Biochemist: The target is a fascin domain-containing protein from Wallemia, possibly just one domain: MASAKIVLPNYHKLVLYTDEDKQITSEEGVLLPSSFGSYTTFEILNTHDGKFKLRTNELEAGYVSCNERGLYLGSSFVDADQFEVHLNTTNDTFTLLSTSRNVKSTGRPVYVSLNPPIKI

The starting antibody Fv, numbered sequentially along each chain, is: VH: QVQLVQSGAEVKKPGASVKVSCKASGYTFADYPINWVRQAPGQGLEWMGEIVEPDVDPYYDEKFQGRVTMTRDTSISTAYMELSRLRSDDTAVYYCARDNTPRGRSFAYWGQGTTVTVSS VL: DIQMTQSPSFLSASVGDRVTITCRASQSISKLLAWYQQKPEKAPKRLIYKASTLESGVPSRFSGSGSGTEFTLTISSLQPEDFATYYCQQYKDGPLTFGQGTKLEIK

Backbone model:
Amino acid sequence: MASAKIVLPNYHKLVLYTDEDKQITSEEGVLLPSSFGSYTTFEILNTHDGKFKLRTNELEAGYVSCNERGLYLGSSFVDADQFEVHLNTTNDTFTLLSTSRNVKSTGRPVYVSLNPPIKI
Amino acid sequence: QVQLVQSGAEVKKPGASVKVSCKASGYTFADYPINWVRQAPGQGLEWMGEIVEPDVDPYYDEKFQGRVTMTRDTSISTAYMELSRLRSDDTAVYYCARDNTPRGRSFAYWGQGTTVTVSS
Amino acid sequence: DIQMTQSPSFLSASVGDRVTITCRASQSISKLLAWYQQKPEKAPKRLIYKASTLESGVPSRFSGSGSGTEFTLTISSLQPEDFATYYCQQYKDGPLTFGQGTKLEIK
């Protein structure tokens, strides 16, 4: 077992990637893999329990949430999902994990992976 | 309907601290970040920082890091900005502000301003 | 940090004139730019957001344009109540930053 939870600096900016190394961007409130050269920068909002929420301020600004169809942008900080980042120490990759339960969940968190490493 | 009402003018000596309050009404206070902006006499607008909610550390401009503390008390719909170790060049009008939407970061609503004068 | 450079710093004009104020960002801010009007002893008033969207209640003689790094505020026919100081503000990334201001005075 080679996974460690890491704490990221508050308000630092991230670029998120899919398992297929596509950057995640915002399209009308939905977060999608980008095949175009633009990308969405996300800000970390630490909640002091080793978790954080994500915010973006692009044309469709919002707070990141997760449902069974994937990531989306909501308008409410209070209702936004919380996340953790885990480092796989075997291959030095980072995984973004949702710690919030959603409507499809049978008690398991929804997972989103980041690849390649987080940029600051 | 939306109102931001700030505390009254303050006269302080160098080395003291000042705490400016910003009481909100006409909306769900917890849903909107509060920003602080100041303006020295005859000068332009200077952003100081943002507080999203009590469980997230505020984001301060580096110029004020170490001297400013921003807090909010949801139970009385009030945000606070405290500036310590005051200098004469901290003489300014201090504003609280928020956007029209919870996710925006330009400012549709402004408090009336609080004049802080720092003199011997 | 994204720096905003506003020009001119000072503008003298007559009622009825067309005036243009420009704002340049040190890096692309897409359309995440707002314009404010401030009169003496008053809080700023937002006129335009998203570079070109006019705030409700703002006269149609005000218009904004631009994207990326170059933005303009235009007043098509200057009125007596338009003599004020104007600020641009980027809101793409923190720290949020304002231009230095343009003081518009009566000639």
């Amino acid at each position: 077992m080679a996974s460690a939870k890491i704490v990221l600096p508050n308000y630092h900016k991230l670029v998120l990637y899919t398992d297929e190394d596509k950057q995640i961007t915002s399209e009308e409130g939905v977060l999608l893999p980008s095949s175009f050269g633009s990308y969405t920068t996300f800000e970390i909002l630490n909640t002091h329990d080793g978790k954080f929420k994500l915010r973006t301020n692009e044309l469709e600004a919002g707070y990141v949430s997760c449902n069974e169809r994937g990531l989306y942008l909501g308008s409410s900080f209070v209702d936004a999902d919380q996340f953790e980042v885990h480092l796989n120490t075997t291959n030095d990759t980072f995984t973004l994990l949702s710690t919030s339960r959603n409507v499809k969940s049978t008690g398991r968190p929804v997972y989103v992976s980041l690849n390649p490493p987080i940029k600051i | 309907q939306v109102q931001l009402v700030q505390s009254g003018a303050e006269v302080k000596k160098p080395g003291a601290s000042v705490k400016v309050s910003c009481k909100a009404s006409g909306y769900t206070f917890a849903d909107y970040p509060i920003n602080w902006v100041r303006q020295a006499p005859g000068q332009g607008l200077e952003w100081m920082g943002e507080i999203v909610e009590p469980d997230v550390d505020p984001y301060y401009d580096e110029k004020f890091q170490g001297r400013v503390t921003m807090t909010r008390d949801t139970s009385i719909s009030t945000a606070y900005m405290e500036l310590s170790r005051l200098r004469s060049d901290d003489t300014a009008v201090y504003y609280c502000a928020r956007d029209n939407t919870p996710r925006g970061r330009s400012f549709a609503y402004w408090g009336q301003g609080t004049t802080v004068t720092v003199s011997s | 940090d994204i720096q905003m450079t506003q020009s001119p710093s000072f503008l003298s004009a007559s009622v009825g004139d067309r005036v243009t104020i420009t704002c340049r960002a040190s890096q692309s801010i897409s359309k995440l730019l707002a314009w404010y009007q401030q009169k003496p002893e008053k809080a700023p008033k937002r006129l335009i957001y998203k570079a070109s969207t006019l705030e409700s209640g703002v006269p149609s003689r005000f218009s904004g344009s631009g994207s990326g790094t170059e933005f303009t505020l235009t007043i098509s026919s200057l009125q007596p109540e338009d003599f004020a100081t104007y600020y641009c503000q980027q809101y793409k990334d923190g720290p949020l930053t304002f231009g230095q201001g343009t003081k518009l005075e009566i000639k």

How does it sit?

Structural biologist: Every structure and outcome here is computed rather than measured. Heavy CDR-H2 lies across target Y11, L45, H48 and F77, while CDR-H3 reaches target A61 to Y63. Heavy E50 and R105 form salt bridges with target R55 and E43, respectively. The light chain meets target K13 and N57 to L59.

Biochemist: The first round is light G94L in CDR-L3, where glycine grazes target K13 and E43. Upgrade or downgrade?

Structural biologist: A large predicted upgrade, so it enters the working design. Leucine rests against target Y11, probably burying aromatic surface that glycine cannot cover.

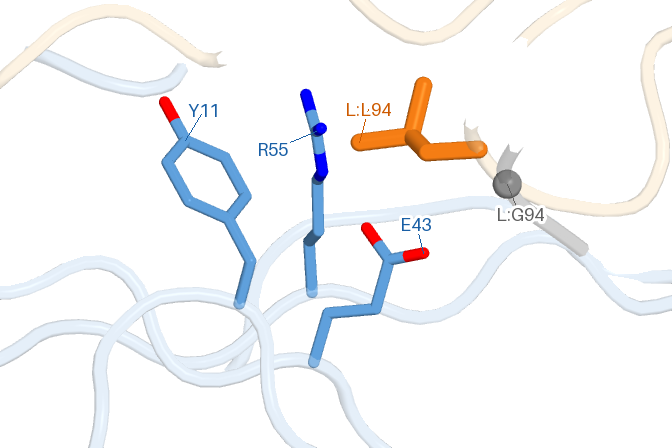
Light G94L beside target Y11, E43 and R55, with the old side chain gray, the new orange and target residues blue. Here and below, any dashes link polar atoms that lie close in one sampled model; a bond that most other predictions lack is treated as absent in the text.

Biochemist: Heavy P58 in CDR-H2 brushes target Y11. Would binding suffer with P58M?

Structural biologist: Yes, predicted binding suffers badly, and no reliable pose emerges. With so little direct contact, proline may matter by shaping the loop.

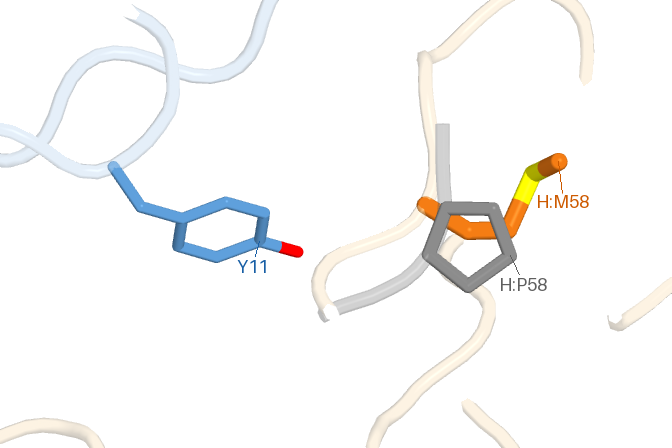
Heavy P58M beside target Y11.

Biochemist: Is heavy P58G, at that same glancing contact, an improvement?

Structural biologist: No, a predicted step backward. Glycine still skims target Y11, but backbone hydrogen bonds to target Y63 and N57 disappear as one to A61 forms. A looser loop may shift the whole fit.

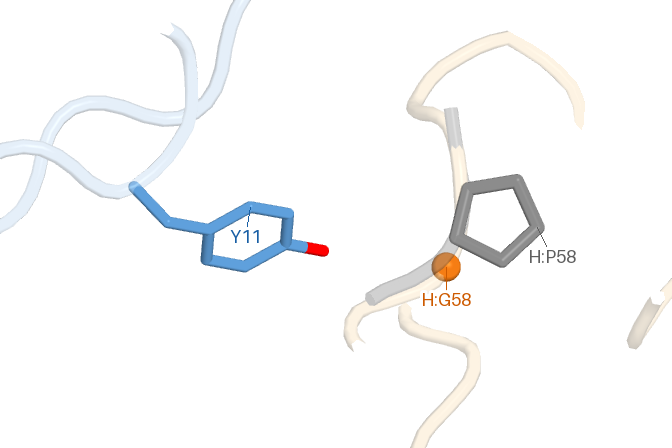
Heavy P58G near target Y11.

Biochemist: Heavy R105 in CDR-H3 pairs with target E43, touches N57 and sits near the like-charged R55. True or false: R105Y would favor binding.

Structural biologist: False; it is expected to disfavor binding strongly. The variant cannot be placed with confidence, but losing the positive charge and inserting a bulky ring could both hurt.

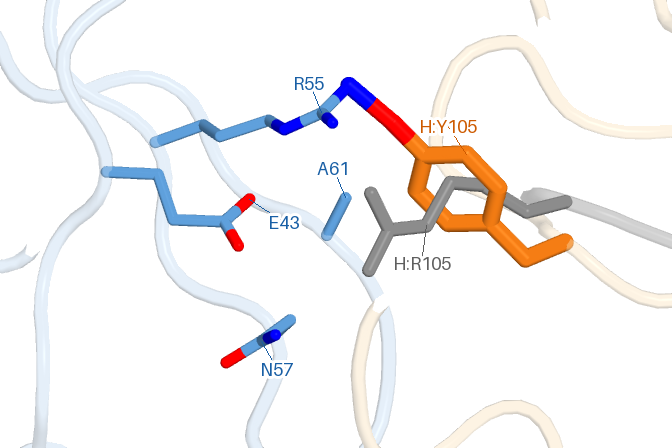
Heavy R105Y with target E43, R55, N57 and A61.

Biochemist: Heavy E53 leans on target F77, and heavy D55 hydrogen-bonds with target H48, backbone to backbone. Does E53I+D55L give better affinity?

Structural biologist: No, far poorer predicted affinity, with no dependable structure. Two acidic residues turn hydrophobic together, so neither substitution can be blamed alone.

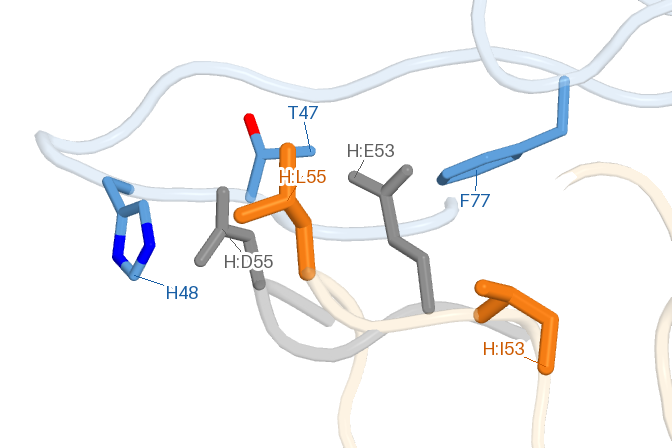
Heavy E53I+D55L with target T47, H48 and F77.

Biochemist: Heavy Y59 lies against target Y11. Is Y59M an upgrade or a downgrade?

Structural biologist: A steep computed downgrade. The new contacts are uncertain, but flexible methionine is plausibly a poor replacement where two aromatic residues meet.

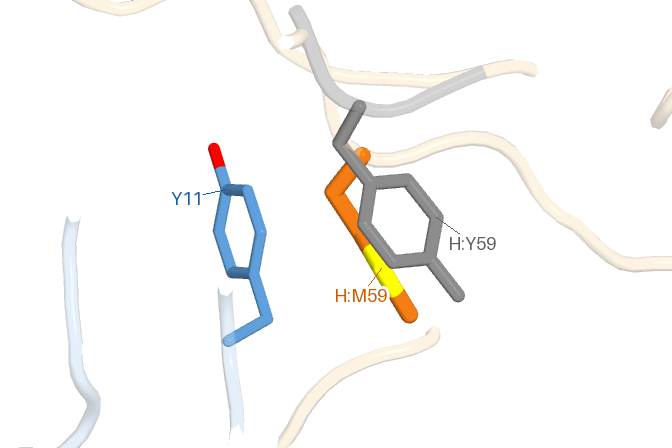
Heavy Y59M beside target Y11.

Biochemist: Heavy D57 makes a hydrogen bond to target H48 and a backbone one to Y11. Would binding suffer with D57R?

Structural biologist: Yes, severely in the prediction, which settles on no trustworthy arrangement. A long, positive side chain probably fits poorly where a short acid meets histidine.

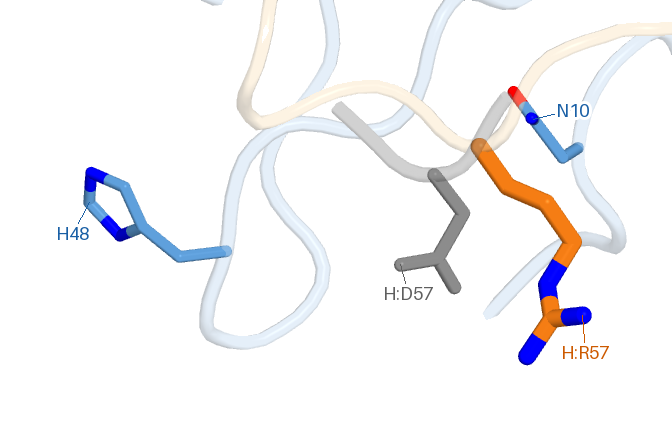
Heavy D57R near target N10 and H48.

Biochemist: Heavy R103 in CDR-H3 covers target A61, G62, Y63 and S75. Is R103H an improvement?

Structural biologist: Yes, a predicted improvement, and it is carried forward. Histidine touches the same residues, so the contacts don't explain the gain. A compact ring may simply settle there more easily.

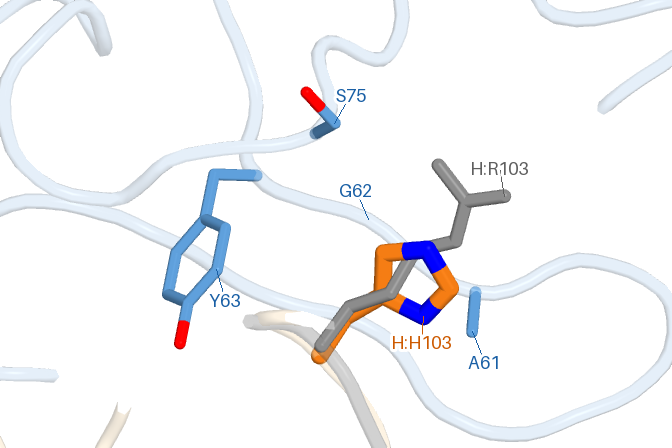
Heavy R103H against target A61, G62, Y63 and S75.

Biochemist: True or false: heavy R105Q, replacing the salt-bridge partner of target E43, would favor binding.

Structural biologist: False; modelled binding weakens. Glutamine hydrogen-bonds to target N57, and light K92 gains backbone bonds to target K13 and N57. Apparently these don't repay the lost salt bridge.

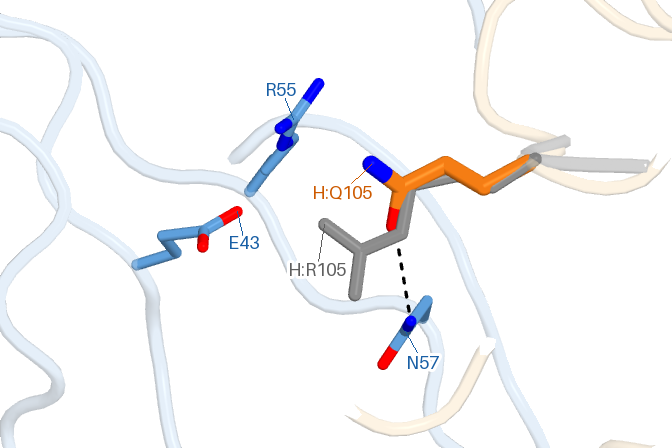
Heavy R105Q with target E43, R55 and N57.

Biochemist: Heavy E53 contacts target F77, while heavy P54 hardly reaches target H48. Does E53S+P54L give better affinity?

Structural biologist: Yes, better predicted affinity, and both join the working design. Serine keeps the contact with target F77, and leucine gains a backbone hydrogen bond to H48. Removing proline may let the backbone adjust, though the credit belongs to the pair.

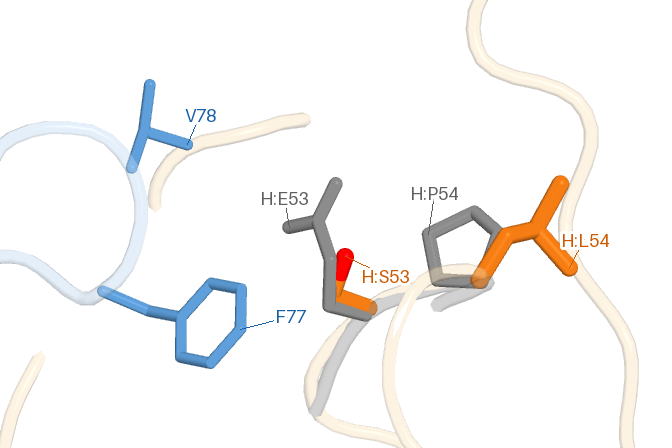
Heavy E53S+P54L near target F77 and V78.

Biochemist: Heavy R105 pairs with target E43, and light L94 rests on target Y11. Is heavy R105K + light L94D an upgrade or a downgrade?

Structural biologist: A predicted downgrade. Lysine preserves the salt bridge, while aspartate gives up target Y11 and brings negative charge near E43. That repulsion is a plausible cause, but lysine may contribute too.

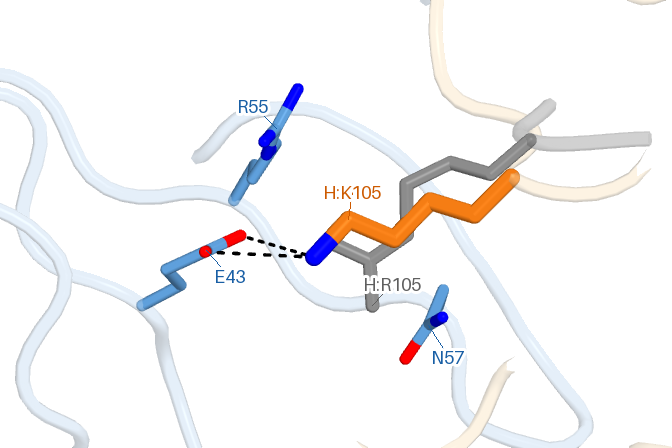
Heavy R105K with target E43, R55 and N57.

Biochemist: Heavy V56 nestles among target Y11, L45 and F77, and heavy H103 covers target A61 to Y63. Would binding suffer with V56Q+H103Y?

Structural biologist: Yes, it is expected to suffer. Tyrosine adds target S75, but glutamine loses Y11, and neighboring backbone bonds rearrange. A polar amide may suit that hydrophobic patch poorly, although neither substitution is isolated.

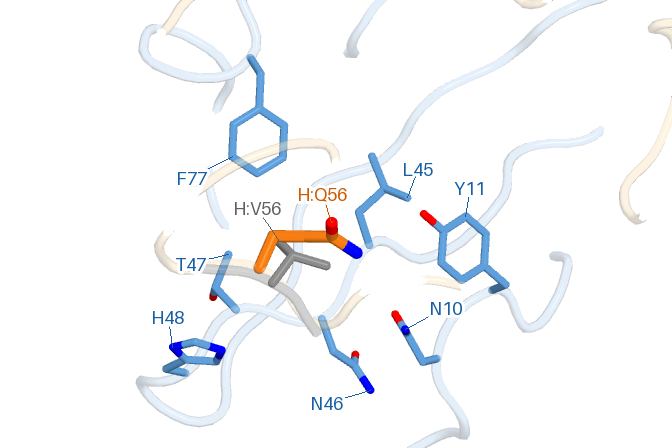
Heavy V56Q among target N10, Y11, L45, N46, T47, H48 and F77.

Biochemist: Light L32 in CDR-L1 touches target N57 and E58, and heavy R105 still pairs with target E43. Is heavy R105P + light L32F an improvement?

Structural biologist: No, a computed step backward. Phenylalanine keeps leucine's contacts. Proline touches target N57 but forms no salt bridge, and heavy H103 slips off target A61 and G62, suggesting a distorted CDR-H3.

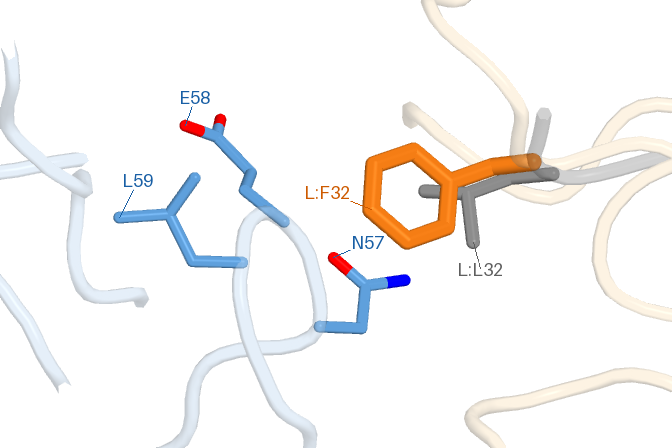
Light L32F beside target N57, E58 and L59.

Biochemist: True or false: light L32F alone, at that contact with target N57 and E58, would favor binding.

Structural biologist: False; predicted binding is about unchanged, and leucine stays. The ring meets the same residues, which points to heavy R105P as the previous round's liability.

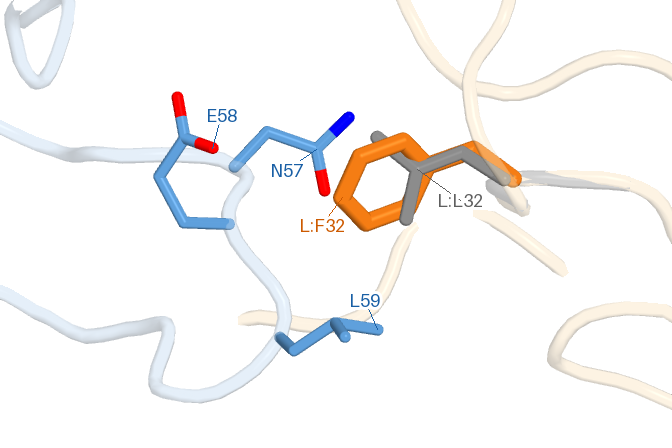
Light L32F alone, with target N57, E58 and L59.

Biochemist: Heavy D57 still bonds to target Y11 and H48. Does D57P give better affinity?

Structural biologist: No, poorer modelled affinity. The backbone bond to target Y11 survives, but the bond to H48 goes, suggesting that aspartate's side chain matters.

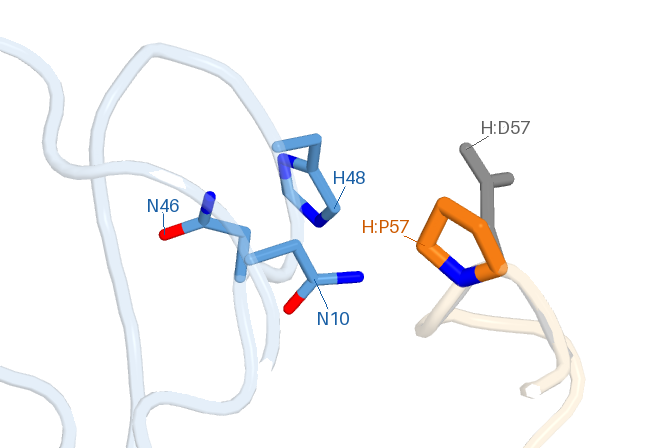
Heavy D57P near target N10, N46 and H48.

Biochemist: Heavy D57Y + light Y91I replaces that aspartate and a CDR-L3 tyrosine with a backbone bond to target N57. Upgrade or downgrade?

Structural biologist: A predicted downgrade. Both positions keep their backbone bonds, but heavy Y57 lacks the bond to target H48. Losing aspartate is a likely cost, though either substitution could contribute.

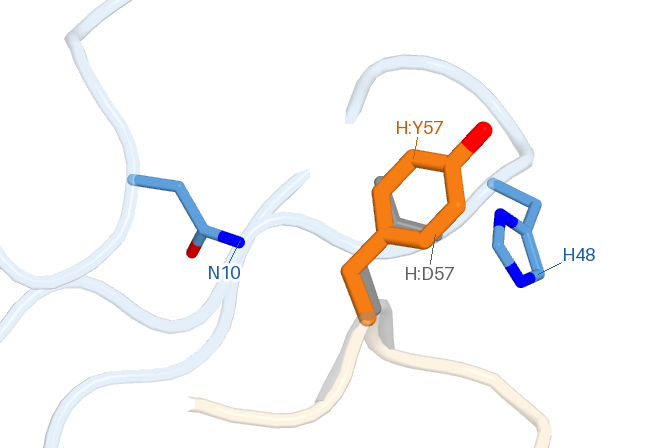
Heavy D57Y beside target N10 and H48.

Biochemist: Starting from those same contacts, would binding suffer with heavy D57Y + light Y91N?

Structural biologist: Yes, predicted binding suffers. Asparagine retains the backbone bond to target N57, and tyrosine now touches and hydrogen-bonds to target N46 and H48. A bond to that histidine is therefore no guarantee. Aspartate's size or charge may count, but the light substitution clouds the comparison.

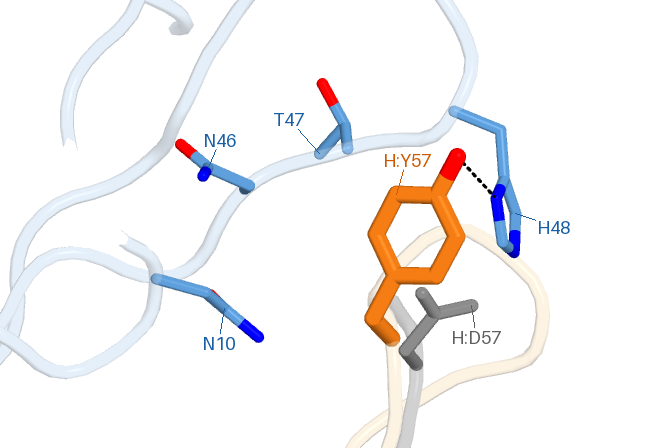
Heavy D57Y with target N10, N46, T47 and H48.

Biochemist: Which variant ranks highest overall?

Structural biologist: The one with light G94L and heavy E53S+P54L+R103H. It is predicted to bind far better than the start, with a confidently modelled interface: VH: QVQLVQSGAEVKKPGASVKVSCKASGYTFADYPINWVRQAPGQGLEWMGEIVSLDVDPYYDEKFQGRVTMTRDTSISTAYMELSRLRSDDTAVYYCARDNTPHGRSFAYWGQGTTVTVSS VL: DIQMTQSPSFLSASVGDRVTITCRASQSISKLLAWYQQKPEKAPKRLIYKASTLESGVPSRFSGSGSGTEFTLTISSLQPEDFATYYCQQYKDLPLTFGQGTKLEIK

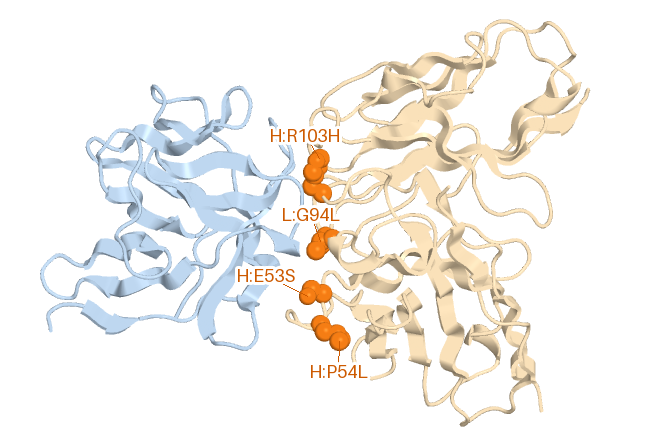
The final complex, target pale blue and binder pale orange, with side chains that differ from the start as orange spheres.

Biochemist: What does this target want from a binder?

Structural biologist: The predictions favor nonpolar cover for target Y11, L45 and F77: leucine at light 94, an aromatic ring at heavy 59 and probably a small hydrophobic residue at heavy 56. In CDR-H2 they also favor serine and leucine together at heavy 53 and 54, aspartate at 57 facing target H48, and proline at 58.

In CDR-H3, they prefer histidine at heavy 103 and arginine at 105, opposite target E43. Heavy E50 pairs with target R55 but is never varied, while light 32 accepts leucine or phenylalanine. They disfavor removing the charge at heavy 105, replacing heavy D57 or P58, and probably placing an acid at light 94, close to target E43.